User: What is the target, and where does the binder sit?

Reply: It is a DUF952 domain-containing protein from Streptacidiphilus, possibly just one domain. A nanobody meets a site made of helices, strands and loops, mainly through CDR1 and CDR3. Every structure and binding outcome here is computed, with nothing measured.

User: These are the sequences, numbered sequentially along each chain rather than by an antibody scheme.

Target: MLFHLTPLDAWLEHPDRPYTTPSLALEGFIHCSADEDQALEVANARFRAARGPLMVLLVDEGVLDPPVRWEEAKDGGTYPHVYGPVNRAAVVGMLEVRRDAEGRWASLAVWS

Starting nanobody: QVQLVETGGGSVQAGDSLTLSCAASERLSYFDVIGWYRQVPGKEREPVAALDTSSGSTNYADSVEGRFTISRDNAKNTMYLRMSSLKPEDTAVYYCAAEYNTWYRKRLKYWGQGTQVTVSS

Computed backbone of the complex, before any changes:
Amino acid sequence: MLFHLTPLDAWLEHPDRPYTTPSLALEGFIHCSADEDQALEVANARFRAARGPLMVLLVDEGVLDPPVRWEEAKDGGTYPHVYGPVNRAAVVGMLEVRRDAEGRWASLAVWS
Amino acid sequence: QVQLVETGGGSVQAGDSLTLSCAASERLSYFDVIGWYRQVPGKEREPVAALDTSSGSTNYADSVEGRFTISRDNAKNTMYLRMSSLKPEDTAVYYCAAEYNTWYRKRLKYWGQGTQVTVSS
């Protein structure tokens, strides 16, 4: 199970097409996380000032069309990278990232 | 690859207006900052105008504030520089630029080829 952070409006844009990101166009892959803790670290590192709902997409590697590579980042972590657009059938769930009282991204909750 | 292509440069007289366009090969919302720079021969390329794509906030060099306006049309992947009350000192090659901060804290910057603006007195 891969965890992918996205603003909700980015997920809802062009719903008839595979999901894509700026990083796919500009870096050549989509950034994912291995687990909830890694996803929350990324949320606070990259999405702290985000406005509107922030989501985690739950991506099933078994359904995913593009290849996944596990690559080392400069910060010492190993992260899954998706080398192509995500076929939407591979997204098997969504969680909402919730802020704590101090405004930090602190937990994942079922989105309805 | 990201491509930026400027159009709209030319020769005008002092006091005239001119609008530059920059077409991008990617959505403008993919970049963190978009903007315009200019270069006079023998000088360093200097910032003119910048737009933060997420907030919409703009920033201008002191020498152009109140006269120049950066704007965008996201549907056309195009940014603009509307230049009014042009002065001979505005004569330069104008470049559009786009910046993207990678997830691993590396900044990528993309440049257009430049377009000449010449302002005669």
């Amino acid at each position: 199970m891969l965890f992918h952070l996205t603003p909700l409006d980015a997920w809802l844009e062009h719903p008839d097409r595979p999901y894509t990101t700026p990083s796919l166009a500009l870096e050549g892959f989509i950034h994912c996380s291995a687990d909830e803790d890694q996803a929350l670290e990324v949320a606070n590192a990259r999405f702290r000032a985000a406005r509107g709902p922030l989501m985690v997409l739950l991506v099933d590697e078994g359904v995913l069309d593009p290849p996944v590579r596990w690559e080392e980042a400069k910060d010492g972590g190993t992260y899954p990278h998706v080398y192509g657009p995500v076929n939407r059938a591979a997204v098997v769930g969504m969680l909402e990232v919730r802020r704590d009282a101090e405004g930090r991204w602190a937990s994942l909750a079922v989105w309805s | 690859q990201v491509q930026l292509v400027e159009t709209g440069g030319g020769s005008v007289q002092a006091g005239d207006s001119l609008t530059l366009s920059c077409a991008a090969s990617e959505r403008l919302s993919y970049f963190d900052v978009i903007g315009w720079y200019r270069q006079v021969p023998g000088k360093e390329r200097e910032p003119v105008a910048a737009l933060d794509t997420s907030s919409g906030s703009t920033n201008y060099a002191d020498s152009v504030e109140g006269r120049f306006t950066i704007s965008r049309d996201n549907a056309k992947n195009t940014m603009y520089l509307r230049m009014s009350s042009l002065k001979p000192e505005d004569t330069a090659v104008y470049y559009c630029a786009a910046e993207y901060n990678t997830w691993y804290r590396k900044r990528l910057k993309y440049w257009g080829q430049g377009t000449q603006v010449t302002v005669s007195s």

Each round alters the parent sequence, the best design so far. What do the nanobody substitutions S57E, N101F, T102N and W103Q do?

Reply: S57 has no lasting contact. N101 and T102 make backbone hydrogen bonds with target R46, T102 touches target E27, and W103 lies against target H31, V42, R46 and F47. The set is predicted to strengthen binding and becomes the parent sequence. N102 hydrogen-bonds to E27, Q103 still touches H31 and V42, and binder D32 gains a salt bridge to R46. The new polar contacts may help, though no substitution is isolated.

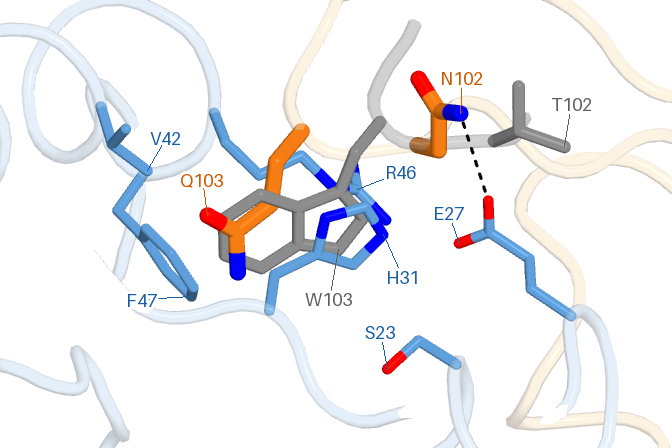
W103Q and T102N near target E27, H31, V42 and R46, with old side chains gray, new ones orange and target residues blue. Only one of the repeated predictions is pictured each time, with dashes for its possible hydrogen bonds; the text counts only contacts that most of the models share.

User: What about F31L, Y100R, Y104N and L108D?

Reply: F31 and Y100 cover target L26, Y100 and L108 meet target E27, and Y104 rests against target H31, A73 and Y79, hydrogen-bonding to H81. The modelled interaction gets much weaker, with no reliable placement. Removing three aromatic rings probably costs too much packing.

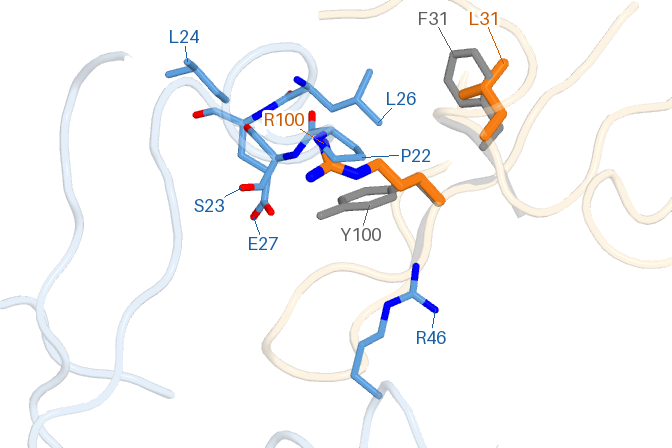
Y100R and F31L overlaid on the parent's pose, near target L26 and E27.

User: And Y30D, F101E and Y104L?

Reply: Y30 touches target P22 and A25, F101 bonds through its backbone to target R46, and Y104 lies by the target's histidines. Predicted binding weakens. D30 loses A25, E101 keeps the backbone bond, and L104 retains only target Y79. Leucine cannot hydrogen-bond to H81, which may contribute.

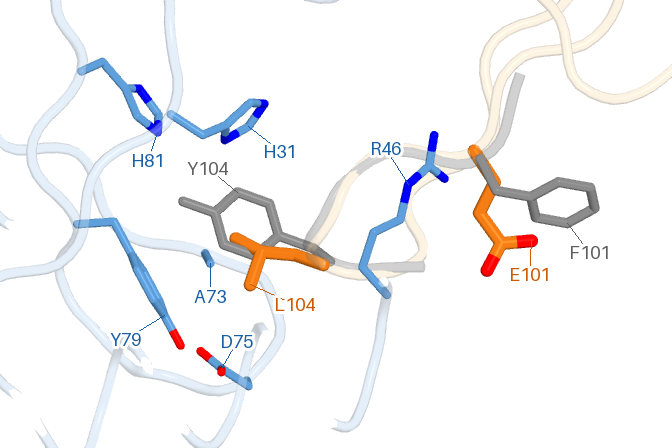
Y104L and F101E near target R46, Y79 and H81.

User: How do F31R, Y104T and Y110H fare?

Reply: F31 sits against target L26, which Y110 only grazes, and Y104 bonds to target H81. These are predicted to weaken binding sharply, and the nanobody's position becomes uncertain. Arginine may suit the nonpolar L26 poorly, and threonine may fall short of H81.

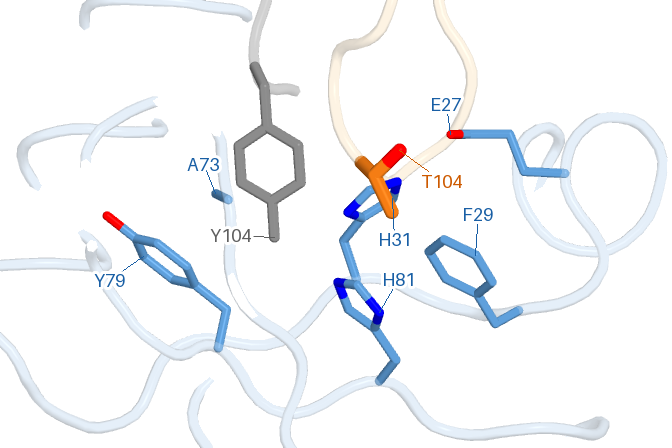
Y104T overlaid on the parent's pose, near target H31, Y79 and H81.

User: Next come Y104D, R105L and K106D.

Reply: Y104 bonds to target H81, R105 skims target A45, and K106 holds nothing consistently. The modelled interaction gets much stronger, making this the parent sequence. D104 hydrogen-bonds to both target H31 and H81, L105 nestles against target V42 and A45, and D106 forms a salt bridge with target K74. Binder Q103 also bonds to the backbone of target L5. Each new side chain seems to complement its neighbours, so credit is shared.

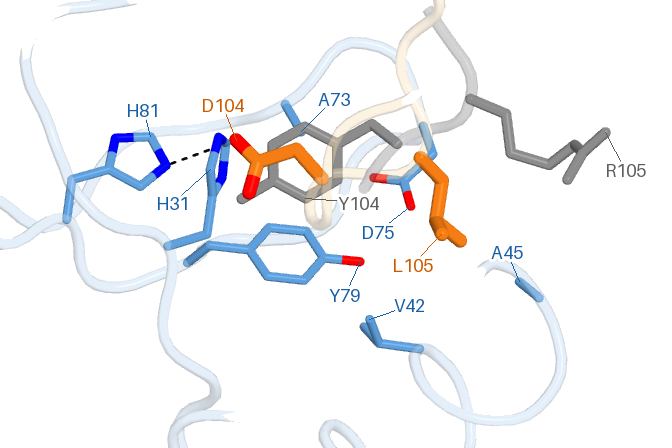
Y104D and R105L near target H31, V42, A45 and H81.

User: What follows from Y30F, F101L, N102T and L108D?

Reply: Y30 spans target P22, A25 and L26, and F101 lies along target R46. N102 bonds to target E27, which L108 also touches. Predicted binding weakens greatly. F30 loses L26, T102 loses the hydrogen bond, and D108 leaves E27, perhaps repelled by its like charge.

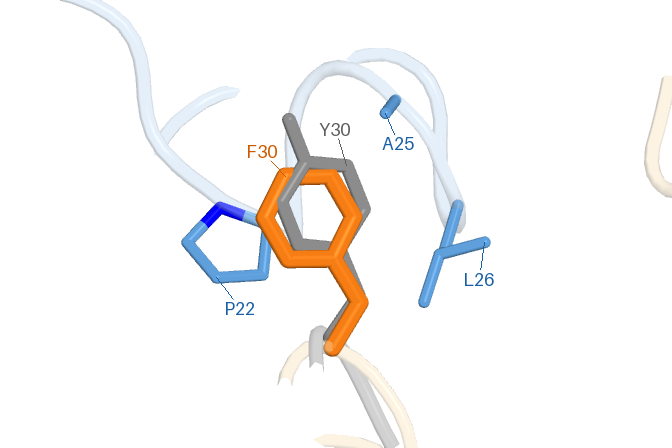
Y30F near target P22, A25 and L26.

User: And F31W, R107S and Y110F?

Reply: F31 contacts target L26, Y110 just brushes it, and R107 has no regular partner. This round is predicted to strengthen binding and supplies the next parent sequence. W31 and F110 both press against L26, while binder L105 extends to target E41. Fuller burial of L26 plausibly helps, even though binder D32 loses its salt bridge.

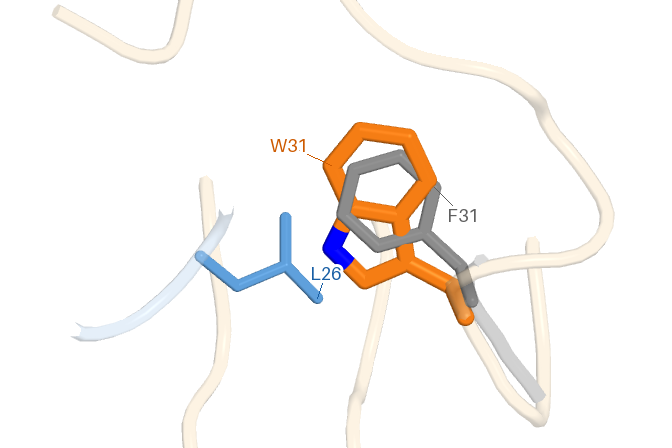
F31W beside target L26.

User: What happens with N102T, D104L and L105G?

Reply: N102 bonds to target E27, D104 to both target histidines, and L105 covers the target helix from E41 to R46. The modelled interaction gets far weaker. Those hydrogen bonds vanish, L104 shifts to target D75, and G105 loses the helix, probably for lack of a side chain.

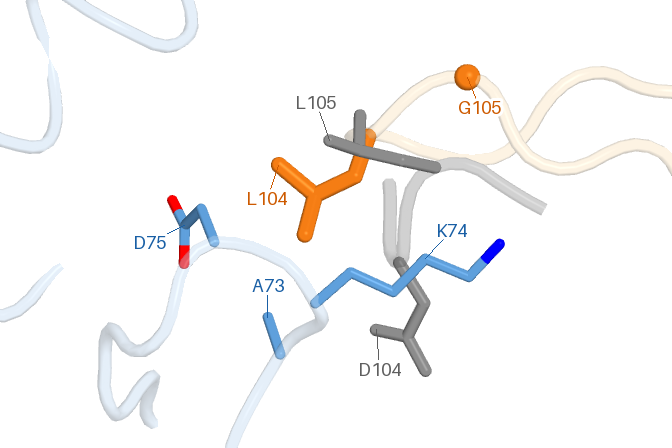
D104L and L105G near target A73, K74 and D75, with the old binder overlaid on the new pose.

User: How about R27T, Y30G and D104G?

Reply: Binder R27 forms a salt bridge with target E13, Y30 spans target P22 to L26, and D104 holds the histidines. Expected binding weakens drastically, and no dependable pose emerges. CDR1 and CDR3 probably lose their grip together.

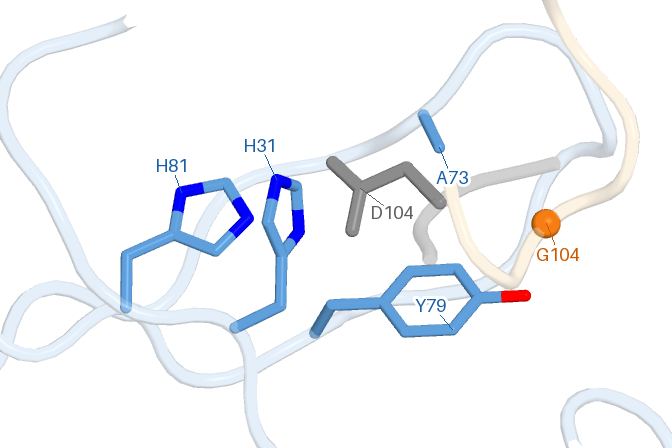
D104G overlaid on the parent's pose, near target H31 and H81.

User: Then Y100Q, D104I and L108F?

Reply: Y100 lies across target S23, L26 and E27, L108 touches E27, and D104 bonds to target H31 and H81. The trio is predicted to weaken binding severely, leaving the placement unresolved. One likely factor is that isoleucine offers the histidines no polar partner.

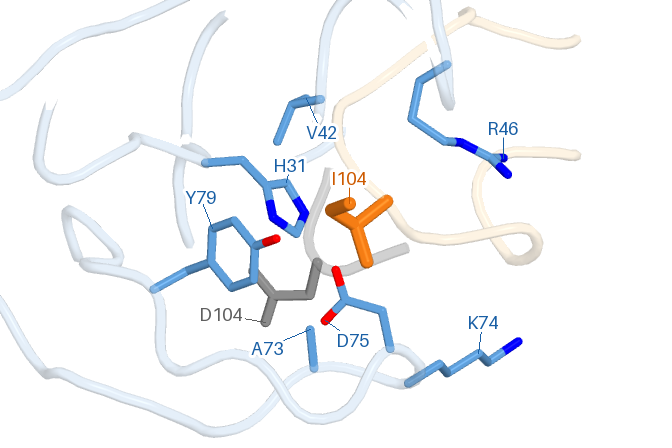
D104I near target H31, A73 and Y79.

User: What do Q103E, D104E and D106Y do?

Reply: Q103 bonds to the backbone of target L5, D104 to the histidines, and D106 touches target K74 while its backbone bonds to target R46. The modelled interaction gets much weaker. E104 keeps both histidine bonds, but Y106 loses the R46 bond. E103 loses L5 and sits near target E27, where repulsion may add to the cost.

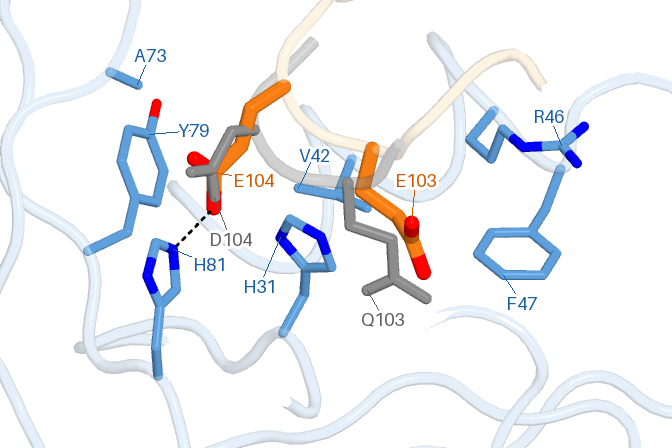
D104E and Q103E near target H31, V42 and H81.

User: And W31Y, F101Q and L108T?

Reply: W31 meets target L26, F101 lies along and bonds to target R46, and L108 touches target E27. Predicted binding weakens. Y31 keeps its contact, but Q101 loses the backbone bond, T108 leaves E27, and binder F110 slips off L26. Looser packing is a possible cause.

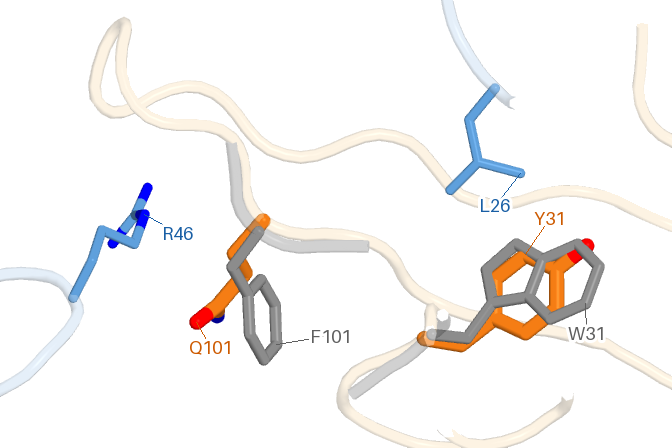
F101Q and W31Y near target R46 and L26.

User: What about E26F, R27S and D106W?

Reply: Binder E26 touches target A25, R27 pairs with target E13, and D106 lies against target K74. Binding is predicted to weaken substantially. F26 moves to target L26, W106 keeps the old contacts, and S27 loses the salt bridge. Removing charges that face oppositely charged target residues may explain it.

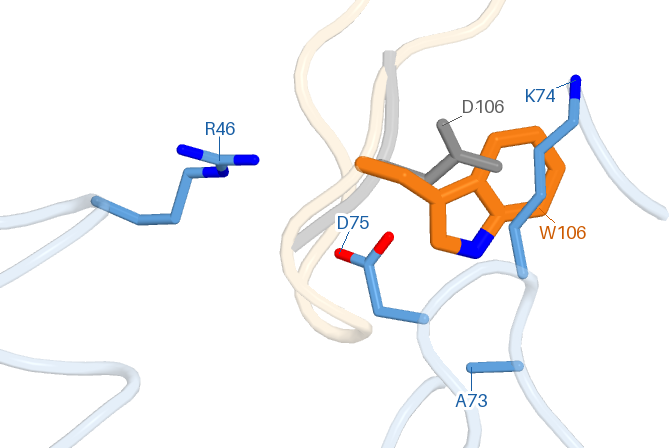
D106W near target R46 and K74.

User: Next are Q103E, D106E, S107R and F110Y.

Reply: Q103 engages target L5 and F47, D106 target R46 and K74, and F110 target L26, while S107 is free. The modelled interaction gets far weaker. E103 loses L5 and F47, E106 loses R46, and Y110 hardly reaches L26. Glutamate lacks glutamine's amide hydrogen donor, which may explain the lost L5 bond.

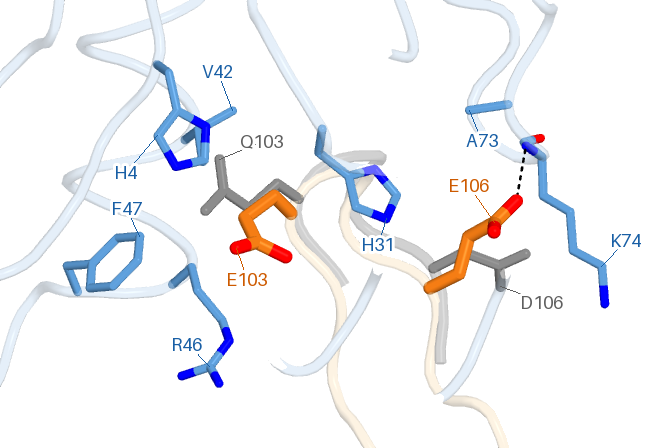
Q103E and D106E near target H31, R46, F47 and K74.

User: How do S54F, Y100T and F101I compare?

Reply: S54 has no stable contact, Y100 covers target S23, L26 and E27, and F101 flanks target R46. Computed binding weakens markedly. F54 reaches target R51 and I101 keeps its contacts, but T100 only grazes the target. Threonine is probably too small to replace the ring.

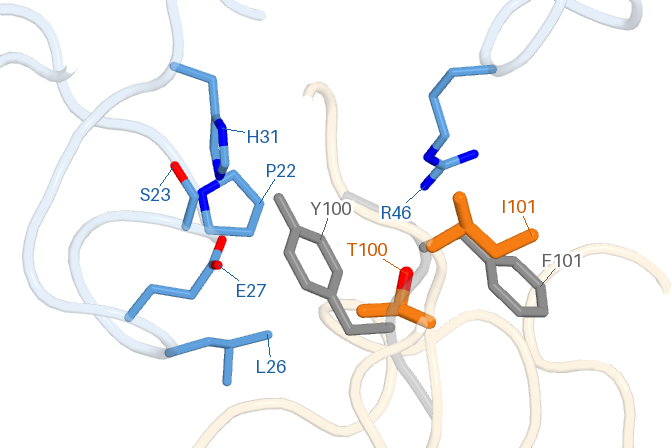
Y100T and F101I near target S23, L26, E27 and R46.

User: And Y30F, Y100G, D104Y and D106E?

Reply: Y30 and Y100 flank target L26, D104 holds the histidines, and D106 meets target R46 and K74. Together these are predicted to weaken binding greatly. F30 and Y104 preserve their contacts, so suspicion falls more on G100, which detaches, and E106, which loses R46.

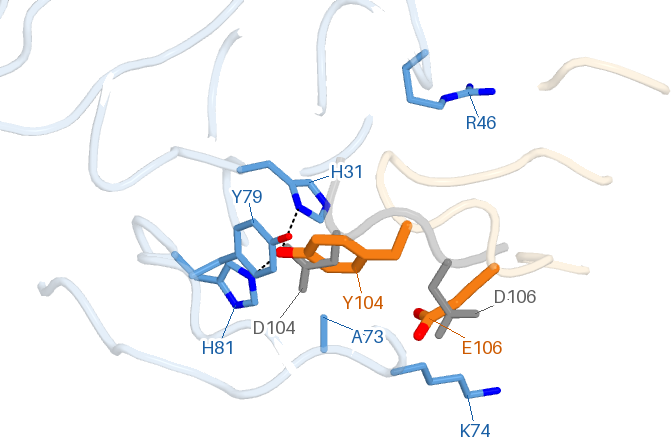
D104Y and D106E near target H31, R46, K74 and H81.

User: What about W31F, Q103W and L105G?

Reply: W31 rests on target L26, Q103 bonds to target L5, and L105 covers target V42 and A45. The modelled interaction gets much weaker. F31 retains L26, but W103 loses the L5 bond and G105 leaves the helix bare, both plausible costs.

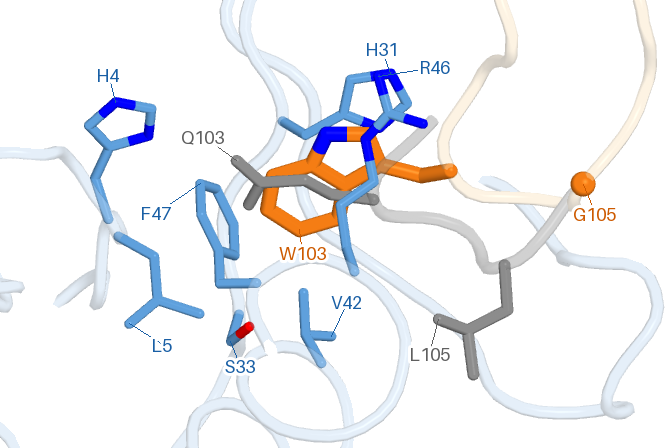
Q103W and L105G near target L5, H31, V42 and R46.

User: Which design comes out best overall?

Reply: The round seven design, predicted to bind far more strongly than the start, carries F31W, S57E, N101F, T102N, W103Q, Y104D, R105L, K106D, R107S and Y110F.

Its sequence is: QVQLVETGGGSVQAGDSLTLSCAASERLSYWDVIGWYRQVPGKEREPVAALDTSSGETNYADSVEGRFTISRDNAKNTMYLRMSSLKPEDTAVYYCAAEYFNQDLDSLKFWGQGTQVTVSS

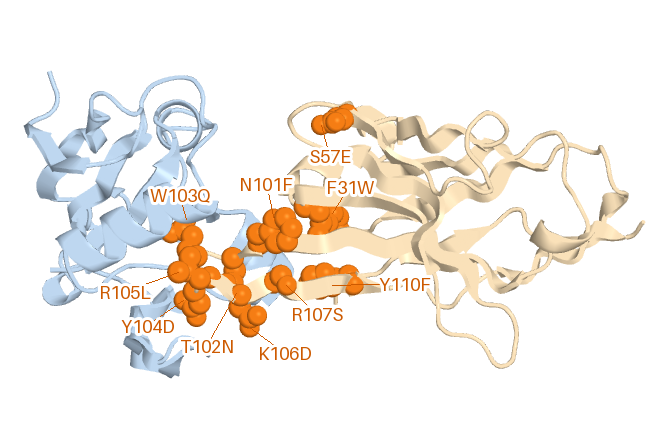
The final complex, with the target pale blue, the binder pale orange and changed side chains as orange spheres.

User: So what does this target want from a binder?

Reply: The predictions favor aromatic binder residues at 30, 31, 100 and 110 around target L26, and R27 opposite target E13. In CDR3, they favor F101 along target R46, N102 bonding to target E27, and a neutral Q103 reaching the target L5 backbone. They also favor D104 between target H31 and H81, leucine at 105 against the V42 helix, D106 beside target K74, and L108 against target E27.

They disfavor acids at 103 or 108, small residues at 100 or 105, and side chains at 104 that cannot hydrogen-bond. Because substitutions always come in groups, each individual preference remains an inference.